An antibody Fv against an Xre/MbcA/ParS-like antitoxin domain

The surface covered by the binder spanned helices and loops of an antitoxin Xre/MbcA/ParS-like toxin-binding domain-containing protein from Gammaproteobacteria. Binding effects and structures alike were predicted by computation, and none was measured in a laboratory.

Target sequence: MVRDDARQRLLDAATGYFGSRKMAEEWINSPHMGLEGMTPQEMLNSGPSVEQIMDLVHQLEQGDAP

Starting Fv: VH: QVQLQQSGTELVMPGASVKMSCKASGYTFTRSTMHWVKQRPGQGLEWIGSIRAYTGTASHNEKFKGKATLTVDESSSTAYMQLSSLTSEDSAVYFCSRTTGFIDAMDYWGQGTSVTVSS VL: DIVLTQSPAILSVSPGERVSFSCRASQNVYINLHWYQQRTNESPRLIIKYAEVLLSGIPSRFSGSGSGTDFTLSINSVESEDIADYYCQQEARFPLTFGGGTKLELK

This is the structural model for those sequences.
Amino acid sequence: MVRDDARQRLLDAATGYFGSRKMAEEWINSPHMGLEGMTPQEMLNSGPSVEQIMDLVHQLEQGDAP
Amino acid sequence: QVQLQQSGTELVMPGASVKMSCKASGYTFTRSTMHWVKQRPGQGLEWIGSIRAYTGTASHNEKFKGKATLTVDESSSTAYMQLSSLTSEDSAVYFCSRTTGFIDAMDYWGQGTSVTVSS
Amino acid sequence: DIVLTQSPAILSVSPGERVSFSCRASQNVYINLHWYQQRTNESPRLIIKYAEVLLSGIPSRFSGSGSGTDFTLSINSVESEDIADYYCQQEARFPLTFGGGTKLELK
Repeated sequence: MVRDDARQRLLDAATGYFGSRKMAEEWINSPHMGLEGMTPQEMLNSGPSVEQIMDLVHQLEQGDAP
Repeated sequence: QVQLQQSGTELVMPGASVKMSCKASGYTFTRSTMHWVKQRPGQGLEWIGSIRAYTGTASHNEKFKGKATLTVDESSSTAYMQLSSLTSEDSAVYFCSRTTGFIDAMDYWGQGTSVTVSS
Repeated sequence: DIVLTQSPAILSVSPGERVSFSCRASQNVYINLHWYQQRTNESPRLIIKYAEVLLSGIPSRFSGSGSGTDFTLSINSVESEDIADYYCQQEARFPLTFGGGTKLELK
């Protein structure tokens, strides 16, 4: 997966999760404790594995599912 | 189906320690973080700390460093919190709650463990 | 630490009225602001995550808004089952912190 494609996948999934692109853009630049204080954008910049990216995409696509 | 089952009520003496448990079921324990939250009678919620189930890595509210020790047993899907050197200020209900993955809201909570430190 | 200030401390309303709960953060918390309901003698229950995302199973009369430092939880027509304490919580920075809570009661 190319890194530009990874960012787009995250933004698309986040747009579905939040219901707006604006909120998804805010989310990708917001720190999260599940990312050890990094933002999703910083996580992307750090060179994550495809598995890490797809886990997050999947979680966003599942919404409230356990 | 997600369930967090906490251990029972504790009545303890000042200066003692107590270890309580939070057993998780209905989800992949190792992809989660367990949080512990204190609520004194008639008061609000205070975050104690959290522990990542896979690594056993804990983060604490500085106020509770030295007071609370967080551990996990991955094989039993159980998180533990030990409170030491108990005083009356530690009398409270203690909740466990989980977050999963990289999207963090505490979506499931245990029923709470009541701790009463005798006066 | 980020301080979350909830106001007012107590909301007294009649059934069917619209009510709003305020939460103000001492620092930017982005959209990392969650709302919990706690009925008497119960555990807290997550009702809204990330300022405005309603959890599955929560009635549509609940809604949330805000970003940055000013956040609002609203119930557009209060029902008796909504009597509870409501807490906001931020997860933008350690330590995680909760607001002091707002008690909703019916007149």

Residues are numbered sequentially along each chain, with H: and L: marking the antibody's heavy and light chains; unprefixed residues belong to the target. Initially, the light chain covered a largely hydrophobic helical patch around Tyr17, Phe18, Met23 and Trp27, while CDR-H3 lay against Leu56 and Gln59. Both chains reached the loop from Ser30 to Leu35. Each variant was compared with the reference, the best design up to that point.

The affinity of the L:p.Glu91Ser variant was estimated to be close to that of the reference. The CDR-L3 glutamate had only grazed Pro31, His32 and Met33, and the smaller serine grazed Met33 alone, suggesting that the charge contributed little. The starting design was retained.

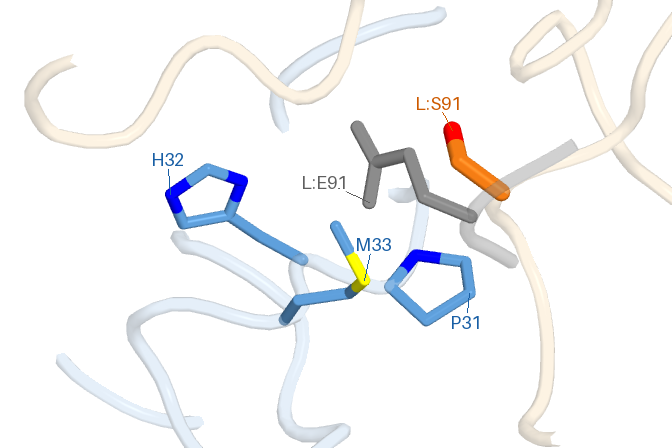
L:p.Glu91Ser beside Pro31, His32 and Met33, with the old side chain gray, the new one orange and target residues blue. In every panel, a dashed line is a polar contact in that particular model; the text goes by what most predictions agree on, which may be fewer bonds.

The L:p.Asn32Pro variant was expected to bind as well as the reference and was not adopted. In CDR-L1, a hydrogen bond to the Pro31 backbone gave way to proline packing against Ser30 and His32, while L:Glu91 gained a backbone hydrogen bond with Met33. These changes may have offset one another.

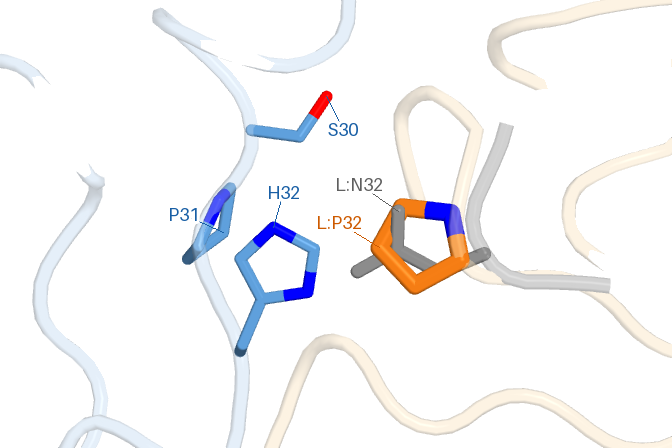
L:p.Asn32Pro with Ser30, Pro31 and His32.

With L:p.Tyr50Asn and L:p.Ala92Gln, the binder's predicted hold loosened greatly. No reliable pose emerged, and the pair was rejected. The CDR-L2 tyrosine had rested against Tyr17, Phe18 and His32, whereas the CDR-L3 alanine had merely brushed Pro31 and Met33. Losing an aromatic ring among aromatic neighbours was a plausible cause, although crowding by glutamine could not be excluded.

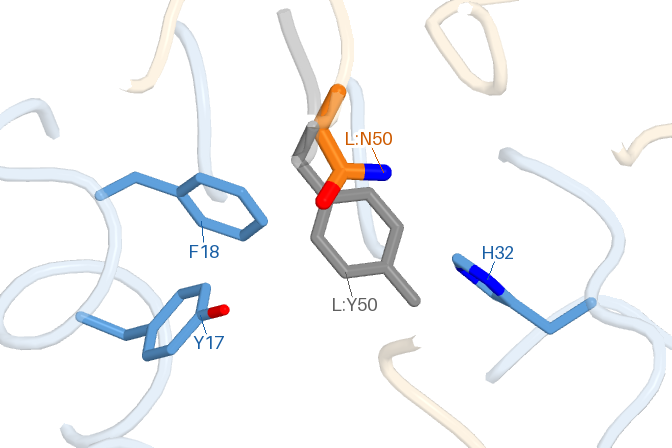
L:p.Tyr50Asn with Tyr17, Phe18 and His32.

Introduced into the reference, H:p.Gly26Phe, H:p.Gly101His and L:p.Ile31Tyr severely impaired modelled binding and were discarded. The glycines, in CDR-H1 and CDR-H3, had lain at the edges of Pro66 and Gln59 respectively, and the CDR-L1 isoleucine had fitted against Phe18, Met23, Glu26 and Trp27. Every mutation added bulk, and replacing glycine also restricts the backbone, but the placement was too uncertain to reveal which mattered.

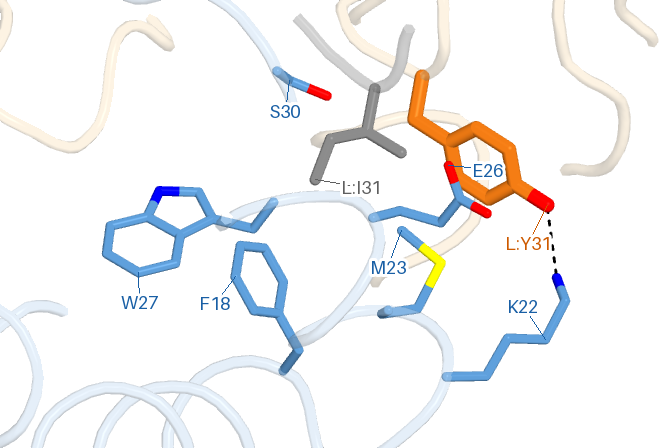
L:p.Ile31Tyr among Phe18, Met23, Glu26 and Trp27.

Against the reference, H:p.Gly26Asn with L:p.Tyr50Leu was predicted to give a poorer binder, again without a dependable pose, and was set aside. Leucine preserved hydrophobicity but could not offer the flat ring that had met Tyr17, Phe18 and His32. The simultaneous loss of the glycine near Pro66 left that explanation tentative.

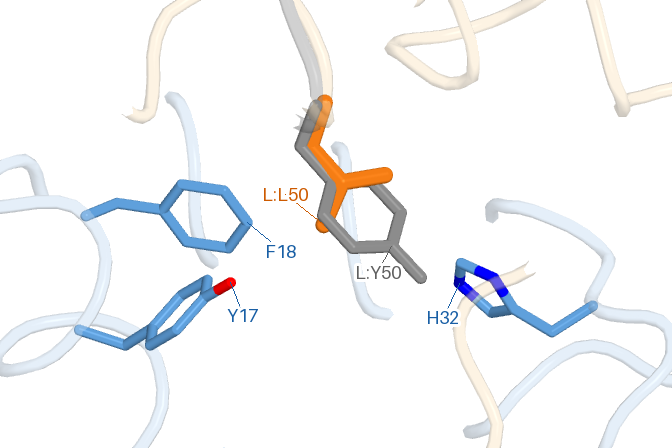
L:p.Tyr50Leu beside Tyr17, Phe18 and His32.

The combination of H:p.Arg52Lys, H:p.Thr100Ile and H:p.Gly101Pro made no appreciable difference to predicted complex formation, so the reference stood. In CDR-H2, arginine's hydrogen bond to the Met33 backbone was replaced by a lysine salt bridge with Glu36. In CDR-H3, isoleucine packed against Gln59, and H:Pro101 made a backbone hydrogen bond to it as those from H:100 and H:102 disappeared. Contacts thus seemed to have been redistributed without net benefit.

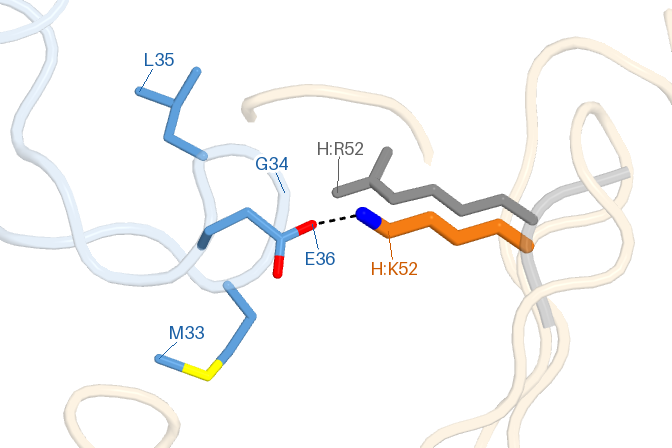
H:p.Arg52Lys with Met33, Gly34, Leu35 and Glu36.

The variant carrying H:p.Phe102Tyr, L:p.Asn32Pro and L:p.Glu91Ser had a higher estimated affinity and became the reference. The CDR-H3 ring exchanged contact with Gly34 for Asp55 while keeping Leu35, Leu56 and its backbone bond to Gln59. Proline packed against Ser30 in place of asparagine's bond to Pro31, serine formed a backbone-to-backbone hydrogen bond with Met33, and H:Asp104 gained contact with His32. Neither light-chain mutation had helped alone, so the benefit could have come from the tyrosine or from the combination.

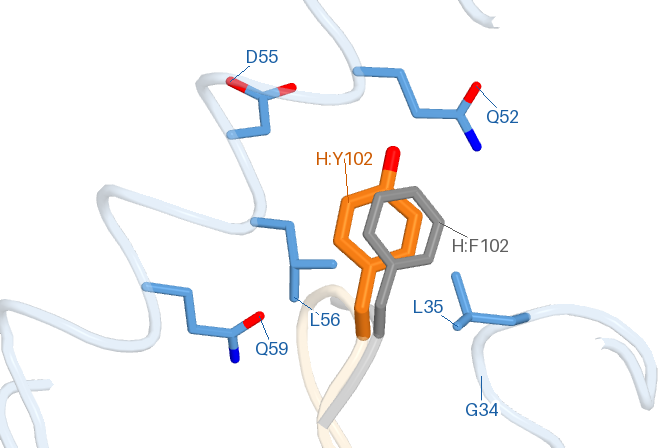
H:p.Phe102Tyr with Leu35, Asp55, Leu56 and Gln59.

The variant combining H:p.Arg31Asp and L:p.Tyr30Asn was expected to bind far less tightly than this reference and was rejected, with no trustworthy pose. The CDR-L1 tyrosine had covered Ser30 and Pro31, and asparagine offered much less surface for such packing. The CDR-H1 arginine had no steady contact, but reversing its charge near an acidic target might also have been costly.

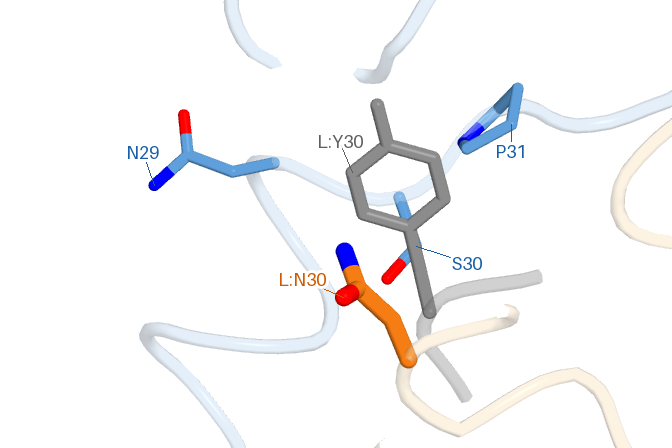
L:p.Tyr30Asn beside Asn29, Ser30 and Pro31.

With H:p.Tyr102Phe, L:p.Lys49Arg and L:p.Leu55His, the modelled hold was essentially unchanged, and none was kept. Phenylalanine left Asp55 and extended its packing to Trp27, Gly34, Gln59 and Leu60. The framework arginine reproduced lysine's hydrogen bond and packing with Tyr17 and its salt bridge with Asp64, suggesting that either long cation suited the site. The CDR-L2 histidine lay more fully against Asp64 than leucine had, without evident gain.

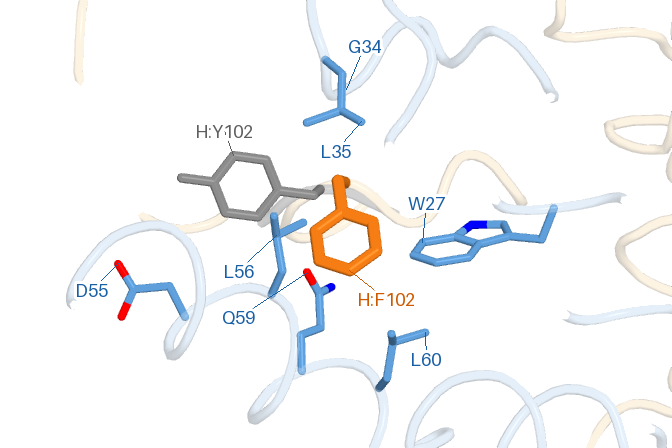
H:p.Tyr102Phe with Trp27, Leu35, Leu56, Gln59 and Leu60.

Swapped into the reference, H:p.Asp104Ile, L:p.Tyr30His and L:p.Ile31Asn sharply weakened predicted binding and were discarded. The CDR-H3 aspartate had packed against His32 and Met33 and hydrogen-bonded to the backbone of Met33 and Gly34, which an isoleucine side chain cannot do. The light-chain mutations put a smaller ring at Pro31 and a polar amide at the Met23 and Trp27 patch. With no credible pose, their contributions could not be separated.

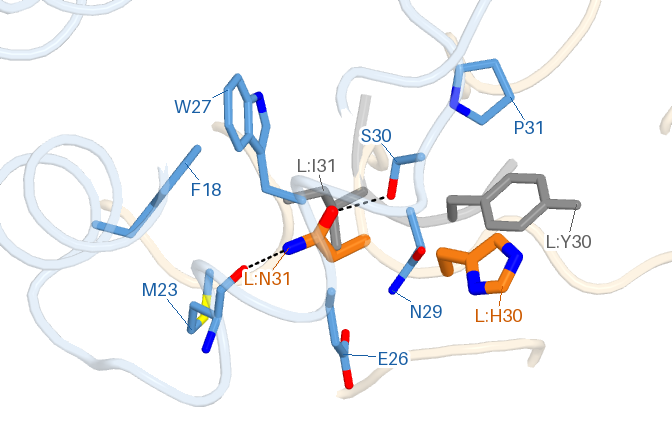
L:p.Ile31Asn and L:p.Tyr30His with Met23, Trp27, Ser30 and Pro31.

Against the reference, H:p.Ile103Met with L:p.Ser56Gly was predicted to leave an equivalent binder and was not carried forward. The CDR-H3 methionine preserved isoleucine's packing with Tyr17 and Gln59 and also reached Leu60, consistent with room for a longer hydrophobic side chain. In CDR-L2, glycine skimmed Asp64 just as serine had.

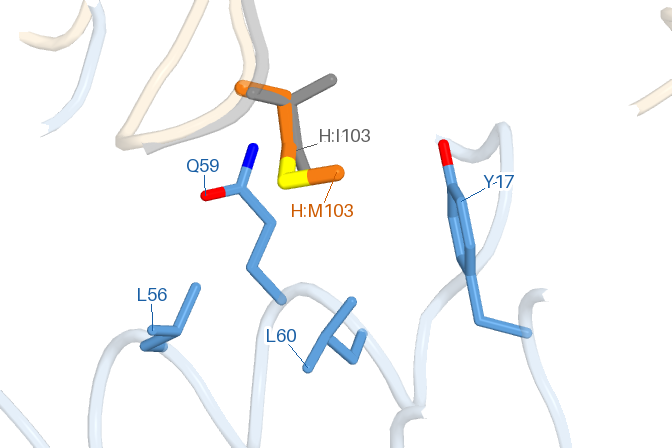
H:p.Ile103Met with Tyr17, Gln59 and Leu60.

The predicted consequence of L:p.Leu96Ala for complex formation was a gain, and this variant became the reference. Like leucine, the CDR-L3 alanine packed against Met33, but the framework residue H:Trp47 now did so too, while H:Asp104 lost its packing with His32. The shorter side chain probably let the methionine settle deeper between the two antibody chains.

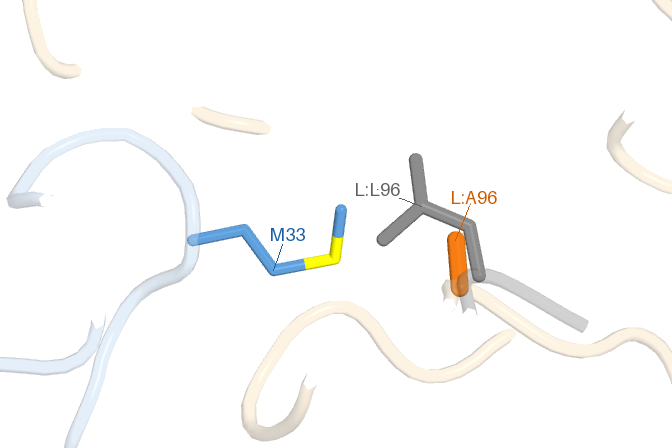
L:p.Leu96Ala next to Met33.

The variant with H:p.Gly101Pro, H:p.Ile103Val and L:p.Arg93Lys had a lower estimated affinity and was rejected. Proline only grazed the target, valine kept Tyr17 but lost Gln59, and the CDR-L3 lysine, like arginine, scarcely met Met33. Backbone hydrogen bonds from H:Thr100 and H:Tyr102 to Gln59 vanished, although H:Arg31 gained a salt bridge with Asp55. Weaker engagement of Gln59 was a possible cause: when this proline had been tolerated earlier, it had supplied a replacement bond.

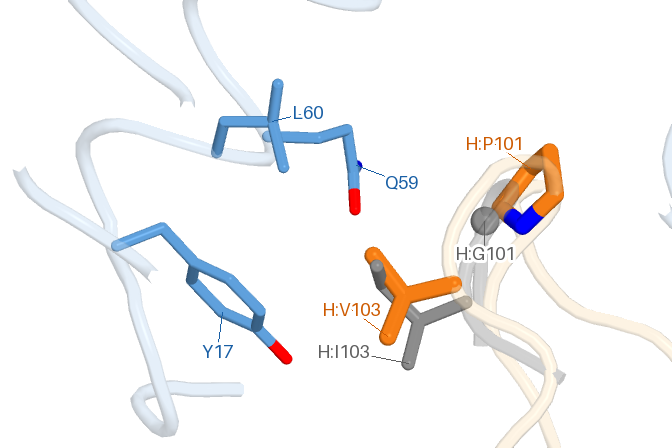
H:p.Ile103Val and H:p.Gly101Pro with Tyr17, Gln59 and Leu60.

The L:p.Ser91Thr variant was expected to bind about as tightly as the reference, so serine was retained. The hydrogen bond with Met33 persisted, as suits an interaction between backbones, and H:Tyr102 lost contact with Asp55 at no apparent cost.

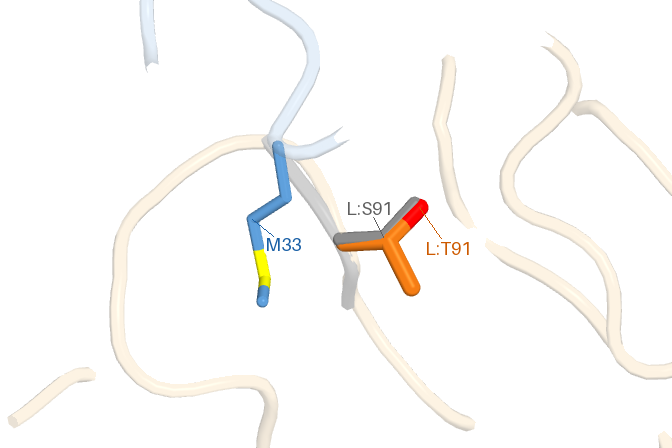
L:p.Ser91Thr next to Met33.

With L:p.Pro32Trp, the computed hold loosened drastically, and the mutation was rejected. Proline had nestled against Ser30 and His32, whereas the tryptophan variant could not be placed reliably. Since both asparagine and proline had been accommodated, the large indole was probably too bulky for the space beside this loop.

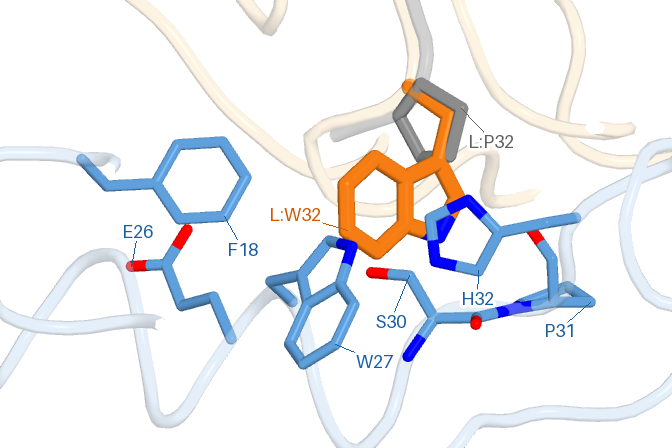
L:p.Pro32Trp laid onto the earlier design's pose, with Trp27, Ser30, Pro31 and His32.

Introduced alone, H:p.Tyr102Phe did not appreciably alter predicted binding, and tyrosine stayed. Both rings packed against Leu35, Asp55 and Leu56, with the same backbone bond to Gln59. The hydroxyl therefore seemed dispensable here, which argued against crediting it alone for the earlier gain.

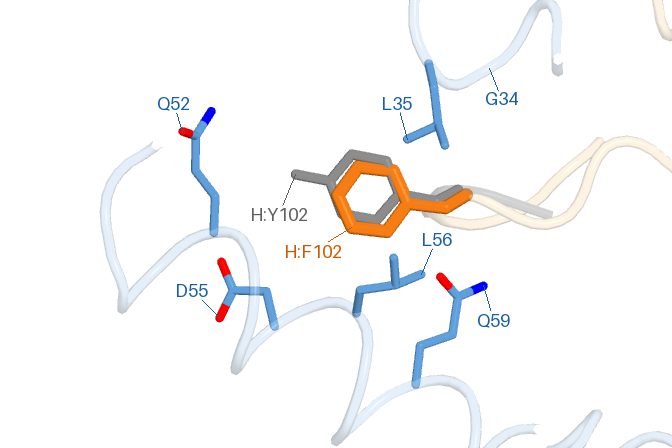
H:p.Tyr102Phe with Leu35, Asp55, Leu56 and Gln59.

Against the reference, H:p.Asp107Asn with L:p.Val53Thr was predicted to give a better binder, and both were adopted. Neither residue at H:107, in CDR-H3, touched the target steadily, and the CDR-L2 threonine packed against Phe18 as valine had. Nearby, L:Tyr50 gained packing with Tyr17 and H:Asp104 with His32, while H:Ile103 lost Gln59. These shifts did not clearly explain the gain, though removing a negative charge may have suited the acidic target.

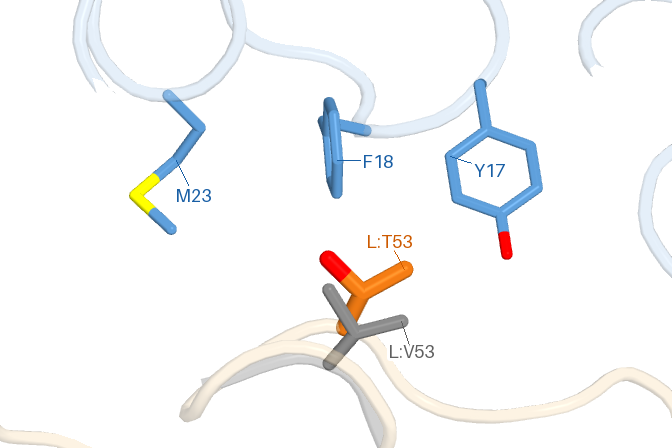
L:p.Val53Thr with Tyr17, Phe18 and Met23.

This variant was the best overall, with a confidently modelled interface and far stronger predicted binding than the starting design. It carried H:p.Phe102Tyr, H:p.Asp107Asn, L:p.Asn32Pro, L:p.Val53Thr, L:p.Glu91Ser and L:p.Leu96Ala.

Final Fv: VH: QVQLQQSGTELVMPGASVKMSCKASGYTFTRSTMHWVKQRPGQGLEWIGSIRAYTGTASHNEKFKGKATLTVDESSSTAYMQLSSLTSEDSAVYFCSRTTGYIDAMNYWGQGTSVTVSS VL: DIVLTQSPAILSVSPGERVSFSCRASQNVYIPLHWYQQRTNESPRLIIKYAETLLSGIPSRFSGSGSGTDFTLSINSVESEDIADYYCQQSARFPATFGGGTKLELK

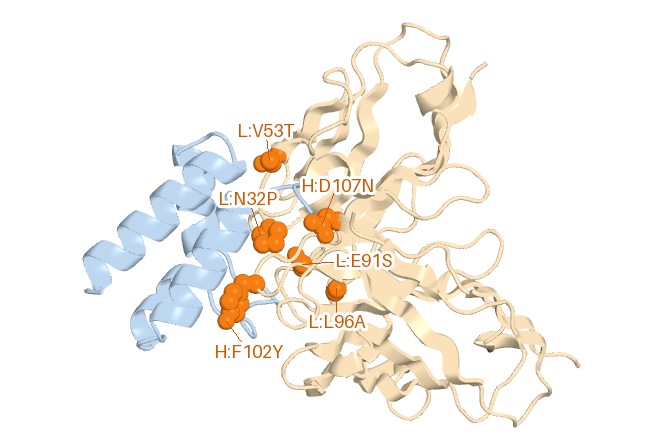
The whole final complex, with the target pale blue, the binder pale orange and side chains that differ from the start shown as orange spheres.

Taken together, the predictions favored a close fit around the target's central loop. Met33 was best received by a small residue at L:96 beside H:Trp47, with serine or threonine at L:91 bonding through its backbone. H:Asp104 engaged the loop's backbone, and L:Tyr30 and a compact L:Pro32 lay against its start. On the helices, the favored arrangement placed L:Tyr50 against Tyr17, Phe18 and Trp27, L:Ile31 against Met23 and Trp27, and either aromatic tested at H:102 against Leu35 and Leu56, with its backbone bonded to Gln59. Isoleucine or methionine suited H:103. Positive side chains met the target's acids: lysine or arginine at L:49 for Asp64, H:Arg52 for Glu36 and H:Arg31 for Asp55.

The predictions most directly disfavored a bulky residue at L:32 and preferred alanine to leucine at L:96. They also cautioned against replacing L:Tyr30, L:Ile31, L:Tyr50, H:Gly26 or H:Asp104, reversing the charge at H:31, or losing the backbone bonds to Gln59, although each of these warnings came from variants with several mutations.